The starting design was a 92-residue helical minibinder that laid its first and fourth helices against a largely helical part of a DUF4124 domain-containing protein from Cupriavidus.

Target: MTRALASSLLSLLLLLAGNVAHAVTKCQGPDGILYQNGTCPAGYANITAGMKANITTVPRSTPASRQQDAAYARVLAAEVREREAQWTLDQQRYRIAQNNFWAECQMLEFQLRASERAIVESPTWEGSRRYRESHRALRTQQYDLGCYG

Starting design: SFLDNLSPKEVDEVIEKPFDNFEEELEKKSPDEFKEIVSEFVEFFRKEILEYLVKNKKIDKDEIEKLLEQLKKSKNKEELRKVLDKLYVKVM

In silico complex, binder last:
């Protein structure tokens, strides 16, 4: 079927066209420097001319130089992956902590509501007072935990 | 109201104090004195606490006033206790 070959050829041509169509443009804006293909966005000044020194001062590419650059790029990619993995783990830990916090607040709220029923239904002053003391202790736990902000 | 400048925990402590004082007075005093104790509690509650509760806890003013009137109509400690407990749960 020619569709699969056409899709592969089209993808290859798009990659080649992208490389041919675009030199990297250095754009200076109010929030800093932006590197992109093509022209600068509105509000950015094209300062690509300053990049010439970086290109012309680099030693000629050699097999050893290319190997060093590739090794360095792999080290950088590994460092990025590690930082992203750590960030993901930290986010998961944060979400778990938040869920546990709110679950504890809700459990205390349930106990508060039960104590309120016990206060009203108590047959004696002493019973009512003990349930009010329990209610106060539960509310204090909510405040100390930060359930109200 | 002075309550507006307090933390939620501090507000609860201030609101609970009149309930403790009311109970303490009822233990000390004879039934002949209950009307005065109730009147002092109701006046303090209306003056110092009620507006805060309506504004900040969105409690129905009419429900609180009904409970305060029930306190004033109560004839003995048992009736006072029951109404006070309902009021406590409503506002705390």
């Amino acid at each position: 079927m020619t569709r699969a070959l056409a899709s592969s050829l089209l993808s290859l041509l798009l990659l080649l066209a992208g490389n041919v169509a675009h030199a990297v443009t250095k754009c200076q804006g109010p929030d800093g420097i932006l590197y992109q293909n093509g022209t600068c966005p509105a509000g950015y000044a094209n300062i690509t001319a300053g990049m010439k020194a970086n290109i012309t001062t680099v030693p000629r590419s050699t097999p050893a130089s290319r190997q060093q650059d590739a090794a360095y790029a792999r080290v950088l990619a590994a460092e990025v992956r590690e930082r992203e993995a750590q960030w993901t783990l930290d986010q998961q830990r944060y979400r778990i902590a938040q869920n546990n916090f709110w679950a504890e607040c809700q459990m205390l709220e349930f106990q508060l509501r039960a104590s309120e029923r016990a206060i009203v239904e108590s047959p004696t002053w002493e019973g009512s007072r003990r349930y009010r003391e329990s209610h106060r202790a539960l509310r204090t736990q909510q405040y100390d935990l930060g359930c109200y902000g | 109201s002075f309550l507006d400048n307090l933390s939620p925990k501090e507000v609860d402590e201030v609101i609970e104090k009149p309930f403790d004082n009311f109970e303490e007075e009822l233990e000390k005093k004879s039934p002949d004195e209950f009307k005065e104790i109730v009147s002092e509690f109701v006046e303090f509650f209306r003056k110092e606490i009620l507006e805060y509760l309506v504004k900040n806890k969105k409690i129905d003013k009419d429900e609180i006033e009904k409970l305060l009137e029930q306190l004033k109509k109560s004839k003995n400690k048992e009736e006072l206790r029951k109404v006070l407990d309902k009021l406590y749960v409503k506002v705390m």

On the binder's helix 1, Pro8, Lys9 and Asp12 gathered around target Tyr143, Glu16 paired with target Arg136, and Glu23 with target Arg129 and Arg132. Helix 4 covered the target's Ile119 and Val120, and both helices reached its Trp125. Throughout, residues numbered above 100 are the target's and the rest are the binder's. All structures and binding effects here were predicted by computation, and none was measured.

The first mutant, E16W with V89H, was computed to be highly unfavorable against the starting template. It gave up the Arg136 salt bridge and put a larger, polar ring where Val89 had met Glu116, Ile119 and Val120. No reliable binding mode emerged, and either mutation could have been responsible.

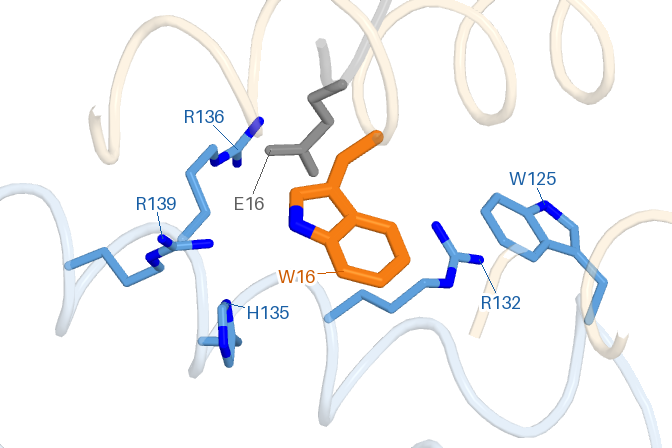
E16W, with the old side chain gray, the new one orange, and target residues including Arg132 and Arg136 blue. In every panel, a dashed line is a polar contact in that particular model; the description keeps to bonds found in a majority of the models.

Pairing K9E with E16V left predicted binding about unchanged. Val16 still leaned on Arg136, while position 9 let go of Tyr143 and Asp144. New contacts from Asn5, Ser7 and Pro8 may have offset the lost salt bridges.

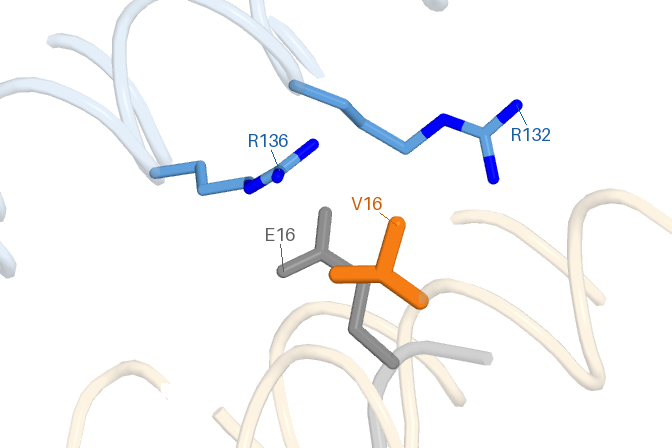
E16V beside target Arg132 and Arg136.

E16S with K86V matched the template in silico. Ser16 only grazed Arg136, and Val86 reached Val120, where the lysine had made no lasting contact. The Glu16 salt bridge again seemed dispensable.

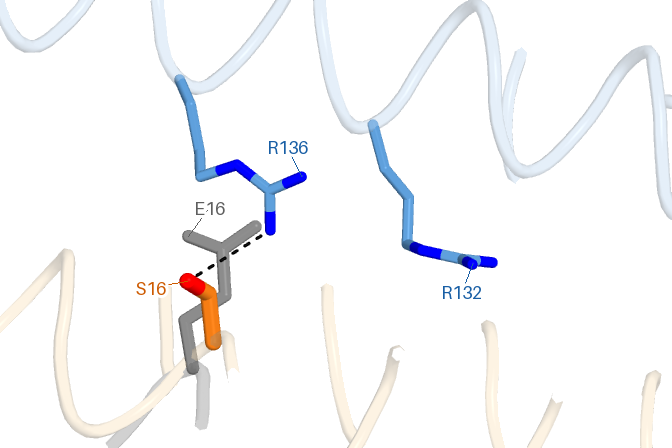
E16S with target Arg132 and Arg136.

K9V and D12Y together brought a large predicted loss. Lys9 had paired with Asp144 and Asp12 had hydrogen-bonded to Tyr143, but the mutant could not be placed with confidence. Crowding by the new tyrosine was one possible cause.

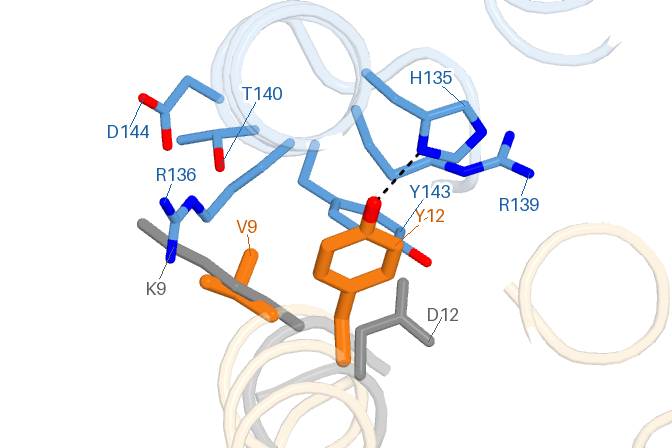
D12Y and K9V near target Arg136, Tyr143 and Asp144.

The E13W and E23V mutant underperformed badly in silico, with no dependable pose. Glu13 had made no stable contact, whereas Glu23 had rested on Trp125 and paired with Arg129 and Arg132. Losing that acid plausibly hurt, though the added tryptophan may have too.

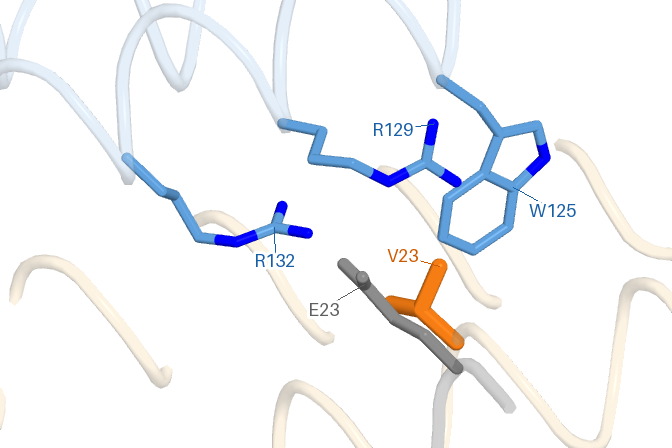
E23V with target Trp125, Arg129 and Arg132.

R81D with M92Q gave a predicted gain and became the template. Arg81 had hydrogen-bonded to the Ser122 backbone; Asp81 bonded to the Trp125 backbone instead, despite the like charge of nearby Glu126. A short carboxylate suits the exposed amides at the start of a helix, which may explain the fit. Gln92 kept the backbone bond to Arg139 and added contact with His135, while Phe19, Asp85 and Tyr88 closed around Trp125. Neither mutation was tested alone.

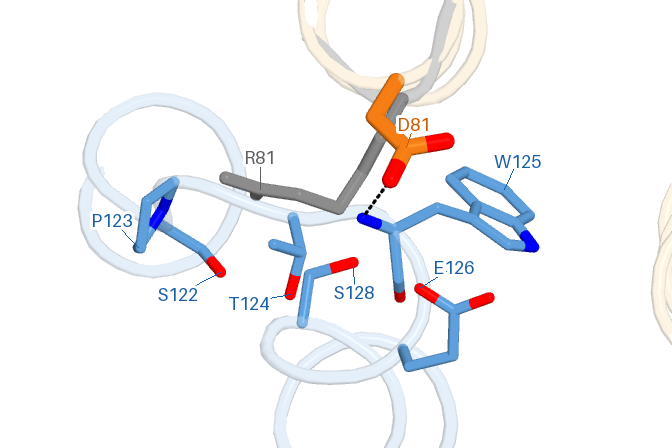
R81D beside target Ser122, Thr124, Trp125 and Glu126.

On this template, K9Q plus K57M was computed to be neutral. Gln9 gave up Tyr143 and Asp144 at no apparent cost, and loop position 57 stayed off the target.

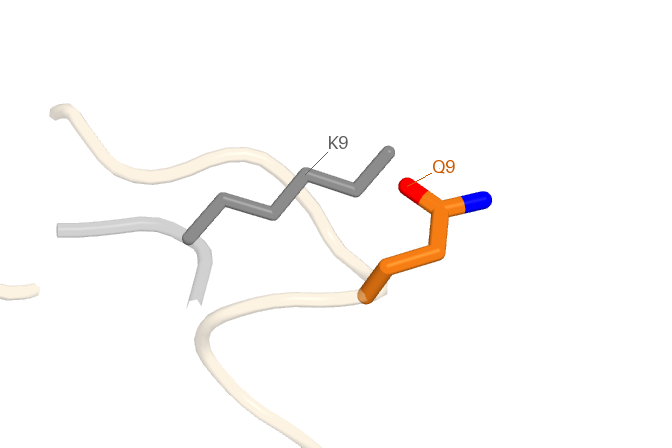
K9Q, with the old binder laid onto the new pose and no target residue near enough to draw.

A steep predicted loss followed K9M with V89H. Lys9 had touched Tyr143 and Asp144, and Val89 the Ile119 and Val120 patch; the mutant found no convincing placement. Since position 9 had tolerated other changes and V89H had now featured in two large losses, histidine on that nonpolar patch was the likelier cause.

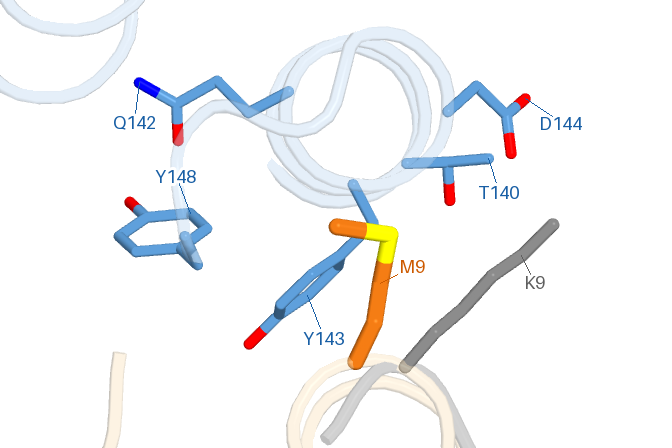
K9M laid onto the earlier pose, near target Tyr143 and Asp144.

D20A combined with L84Y underperformed the template in silico. Tyr84 kept the leucine's contact with Trp125 and reached Arg132, but Ala20 lost a salt bridge to Arg136. Phe19 also left Trp125, and Pro8 and Asp12 loosened their hold on Tyr143, apparently outweighing new packing around the tryptophan.

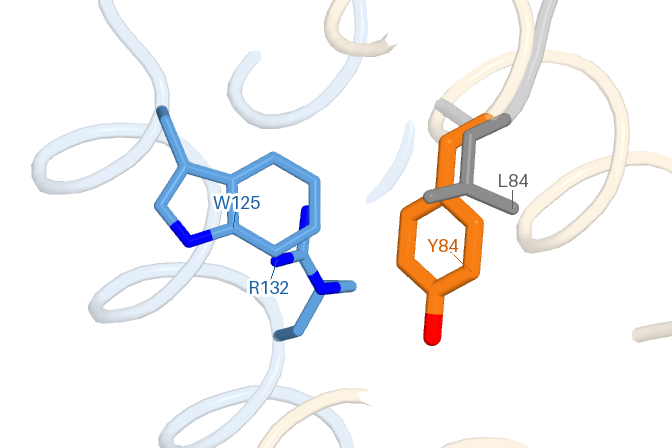
L84Y against target Trp125 and Arg132.

Predicted binding hardly moved with K9S and E16Q. Ser9 still touched Tyr143 and Gln16 still lay against Arg136, suggesting that neither position needed its charge.

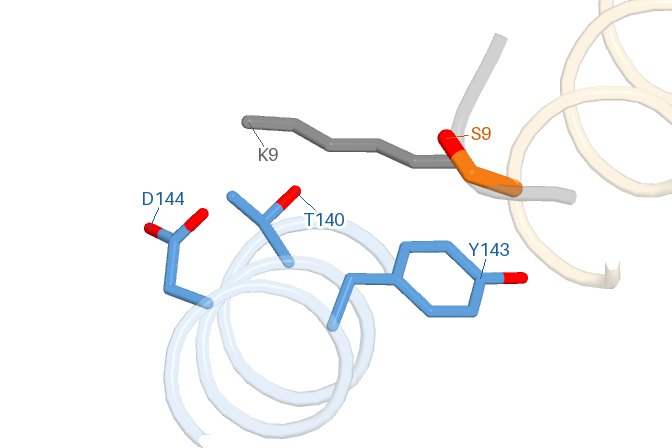
K9S with target Thr140, Tyr143 and Asp144.

F2E with D85N outperformed the template in silico and replaced it. Position 2 had no lasting contact before or after. Asn85 retained the aspartate's contacts with Ile119, Trp125 and Ser128 and added hydrogen bonds to the backbone of Ser122 and Thr124. The binder shifted, bringing Asp12 to Arg136 and releasing Lys9. An amide can donate hydrogen bonds where a carboxylate cannot, a plausible source of the gain, although D85N was not isolated.

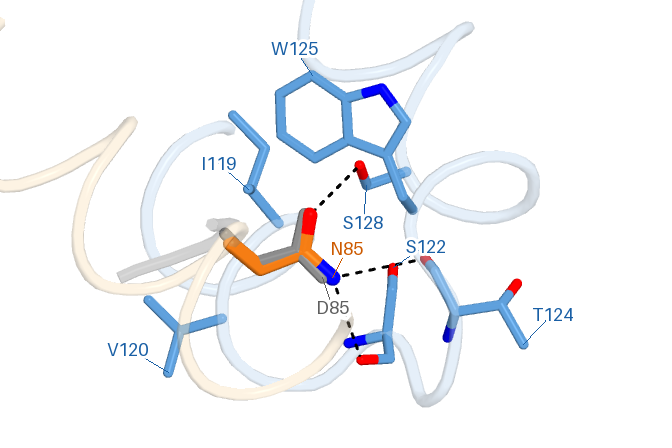
D85N among target Ile119, Ser122, Thr124, Trp125 and Ser128.

D81W and Y88E were computed to be strongly unfavorable, leaving the pose uncertain. Tryptophan lacked the carboxylate that had bonded to the Trp125 backbone, and glutamate put a charge where Tyr88 had covered Ile119, Trp125 and Arg132. Either could have unseated helix 4.

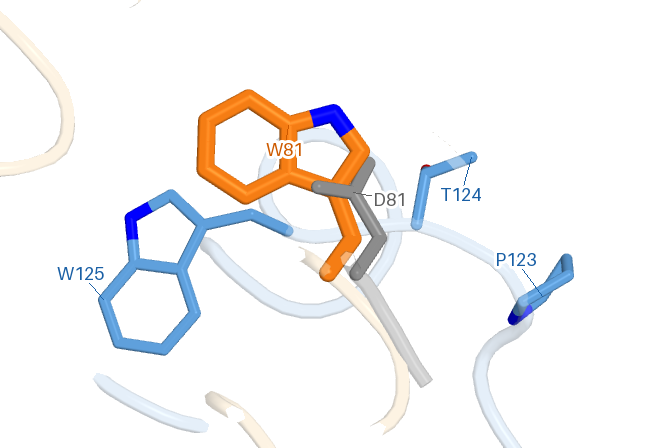
D81W beside target Pro123, Thr124 and Trp125.

With L84F and N85Y came a large predicted loss. Phe84 stayed on Trp125, and Tyr85 bonded to the backbone of Thr124 and Trp125, but the asparagine's links to Ile119, Ser122 and Ser128 disappeared. Helix 1 contacts also rearranged, suggesting that the two rings were too bulky for the earlier fit.

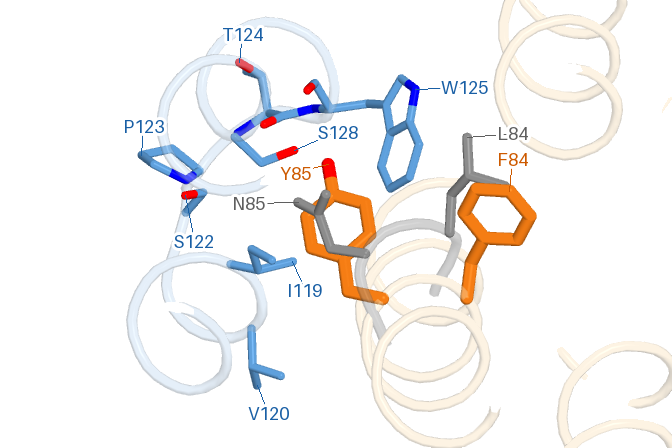
N85Y and L84F with target Ile119, Val120, Thr124 and Trp125.

The L6A and E16K mutant ran level with the template in silico. Ala6 lost a faint contact with Tyr143, while Lys16 stayed against Arg136 and hydrogen-bonded to His135. Glu13 and Asp20 took over from Asp12 in pairing with Arg136, perhaps cushioning the charge reversal.

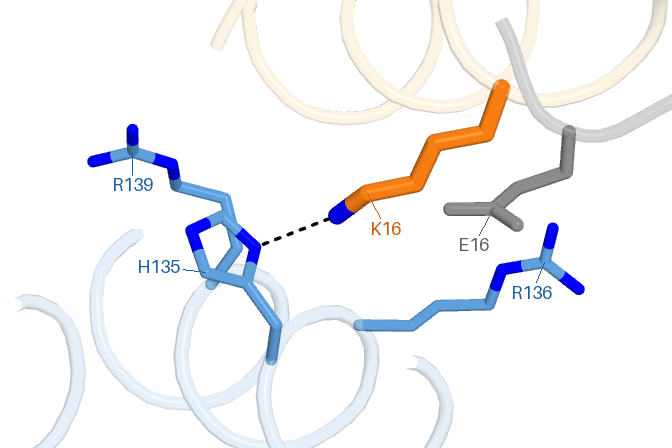
E16K near target His135, Arg136 and Arg139.

F19E together with Y88F underperformed severely in silico, and no trustworthy pose remained. Both original rings had lain against Trp125. A charge beside that indole seemed the likelier problem, but a role for the Tyr88 hydroxyl could not be excluded.

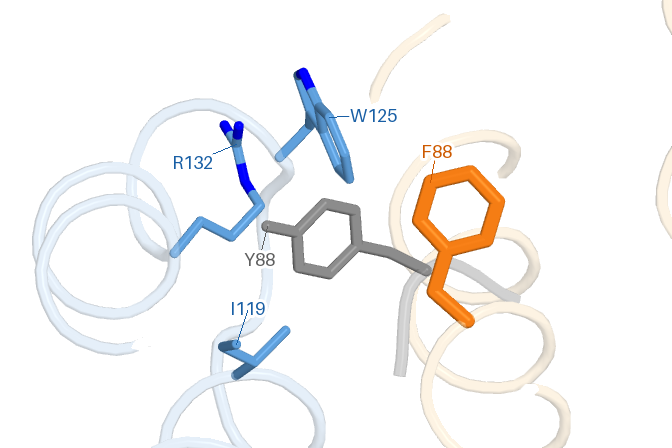
Y88F laid onto the earlier pose, with target Ile119, Trp125 and Arg132.

D12L with K86L produced neither a predicted gain nor a loss. Leu12 traded the Arg136 salt bridge for a glancing contact, and position 86 still only brushed Val120, so both appeared peripheral.

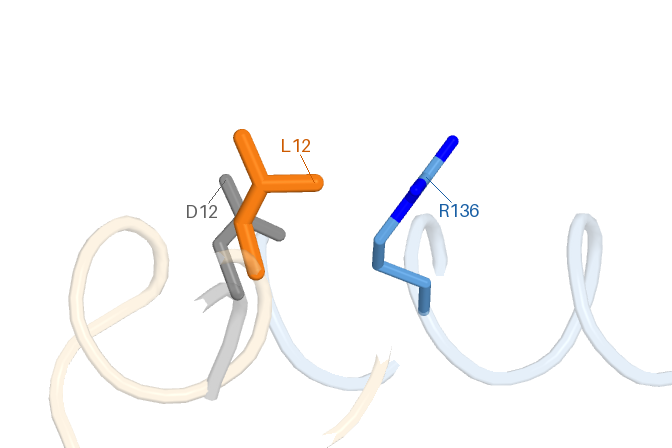
D12L beside target Arg136.

For N5Y plus K57E, the computed effect was negligible. Tyr5 met Tyr148 more lightly than the asparagine had, and Glu57 removed a positive charge near Arg139 without forming a stable salt bridge.

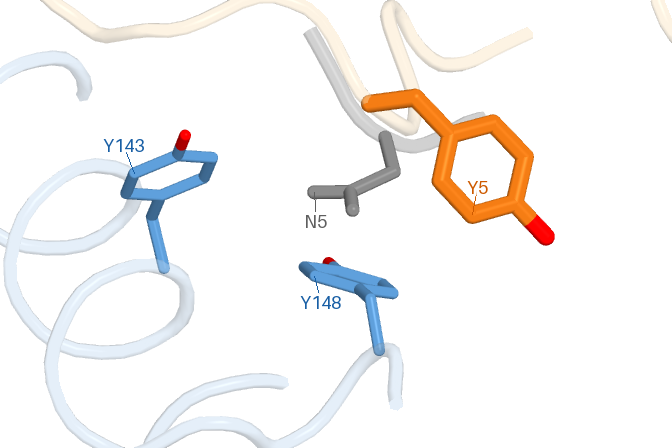
N5Y with target Tyr143 and Tyr148.

N5D and L6F performed much like the template in silico. Asp5 left Tyr148 and skimmed Tyr143, while Phe6, like the leucine before it, made only marginal contact, here with Arg139 and Tyr143. This loop seemed to contribute little.

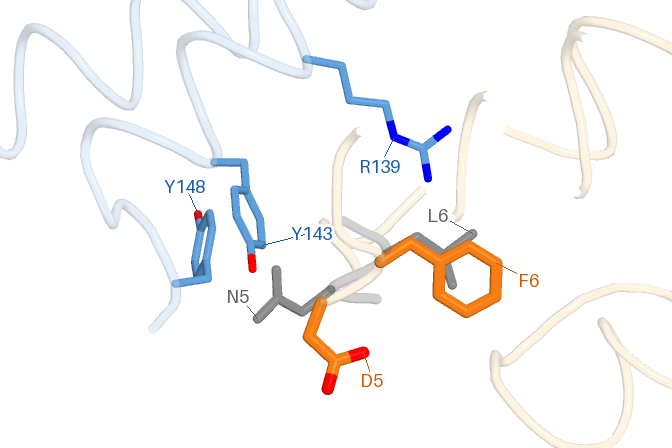
N5D and L6F near target Arg139, Tyr143 and Tyr148.

The best design carried F2E, R81D, D85N and M92Q. It far outperformed the start in silico and had a confidently predicted interface.

Final design: SELDNLSPKEVDEVIEKPFDNFEEELEKKSPDEFKEIVSEFVEFFRKEILEYLVKNKKIDKDEIEKLLEQLKKSKNKEELDKVLNKLYVKVQ

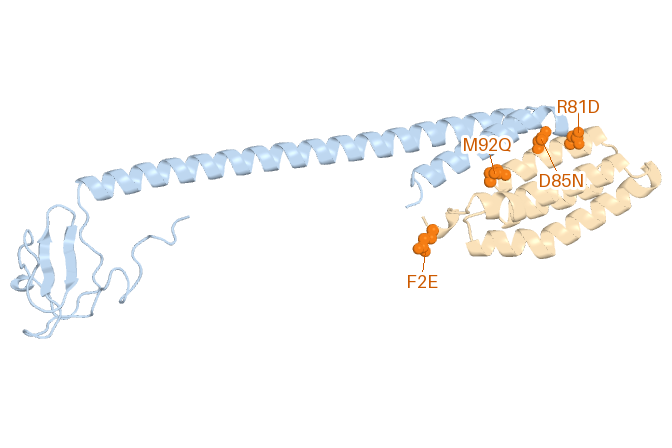
The final complex, with the target pale blue, the binder pale orange, and side chains changed from the start as orange spheres.

The predictions favored a binder built around target Trp125 and the neighboring Ile119 and Val120. Nonpolar or aromatic side chains at binder Phe19, Leu84, Tyr88 and Val89 covered that surface, while short polar ones, Asp81 and Asn85, hydrogen-bonded to the backbone between Ser122 and Trp125. Glu23 also bonded to Trp125, and Gln92 reached His135 and Arg139. Positions 5, 6, 9, 16, 57 and 86 accepted several substitutions, and the salt bridges from 9, 12 and 16 appeared optional.

Because mutations came in pairs, the features to avoid remained inferences: acids at 19 or 88, larger rings at 12, 81, 84 or 85, histidine at 89, and loss of the glutamate at 23. The best predicted binding came with snug packing around the tryptophan and compact hydrogen-bonding side chains along the adjoining backbone.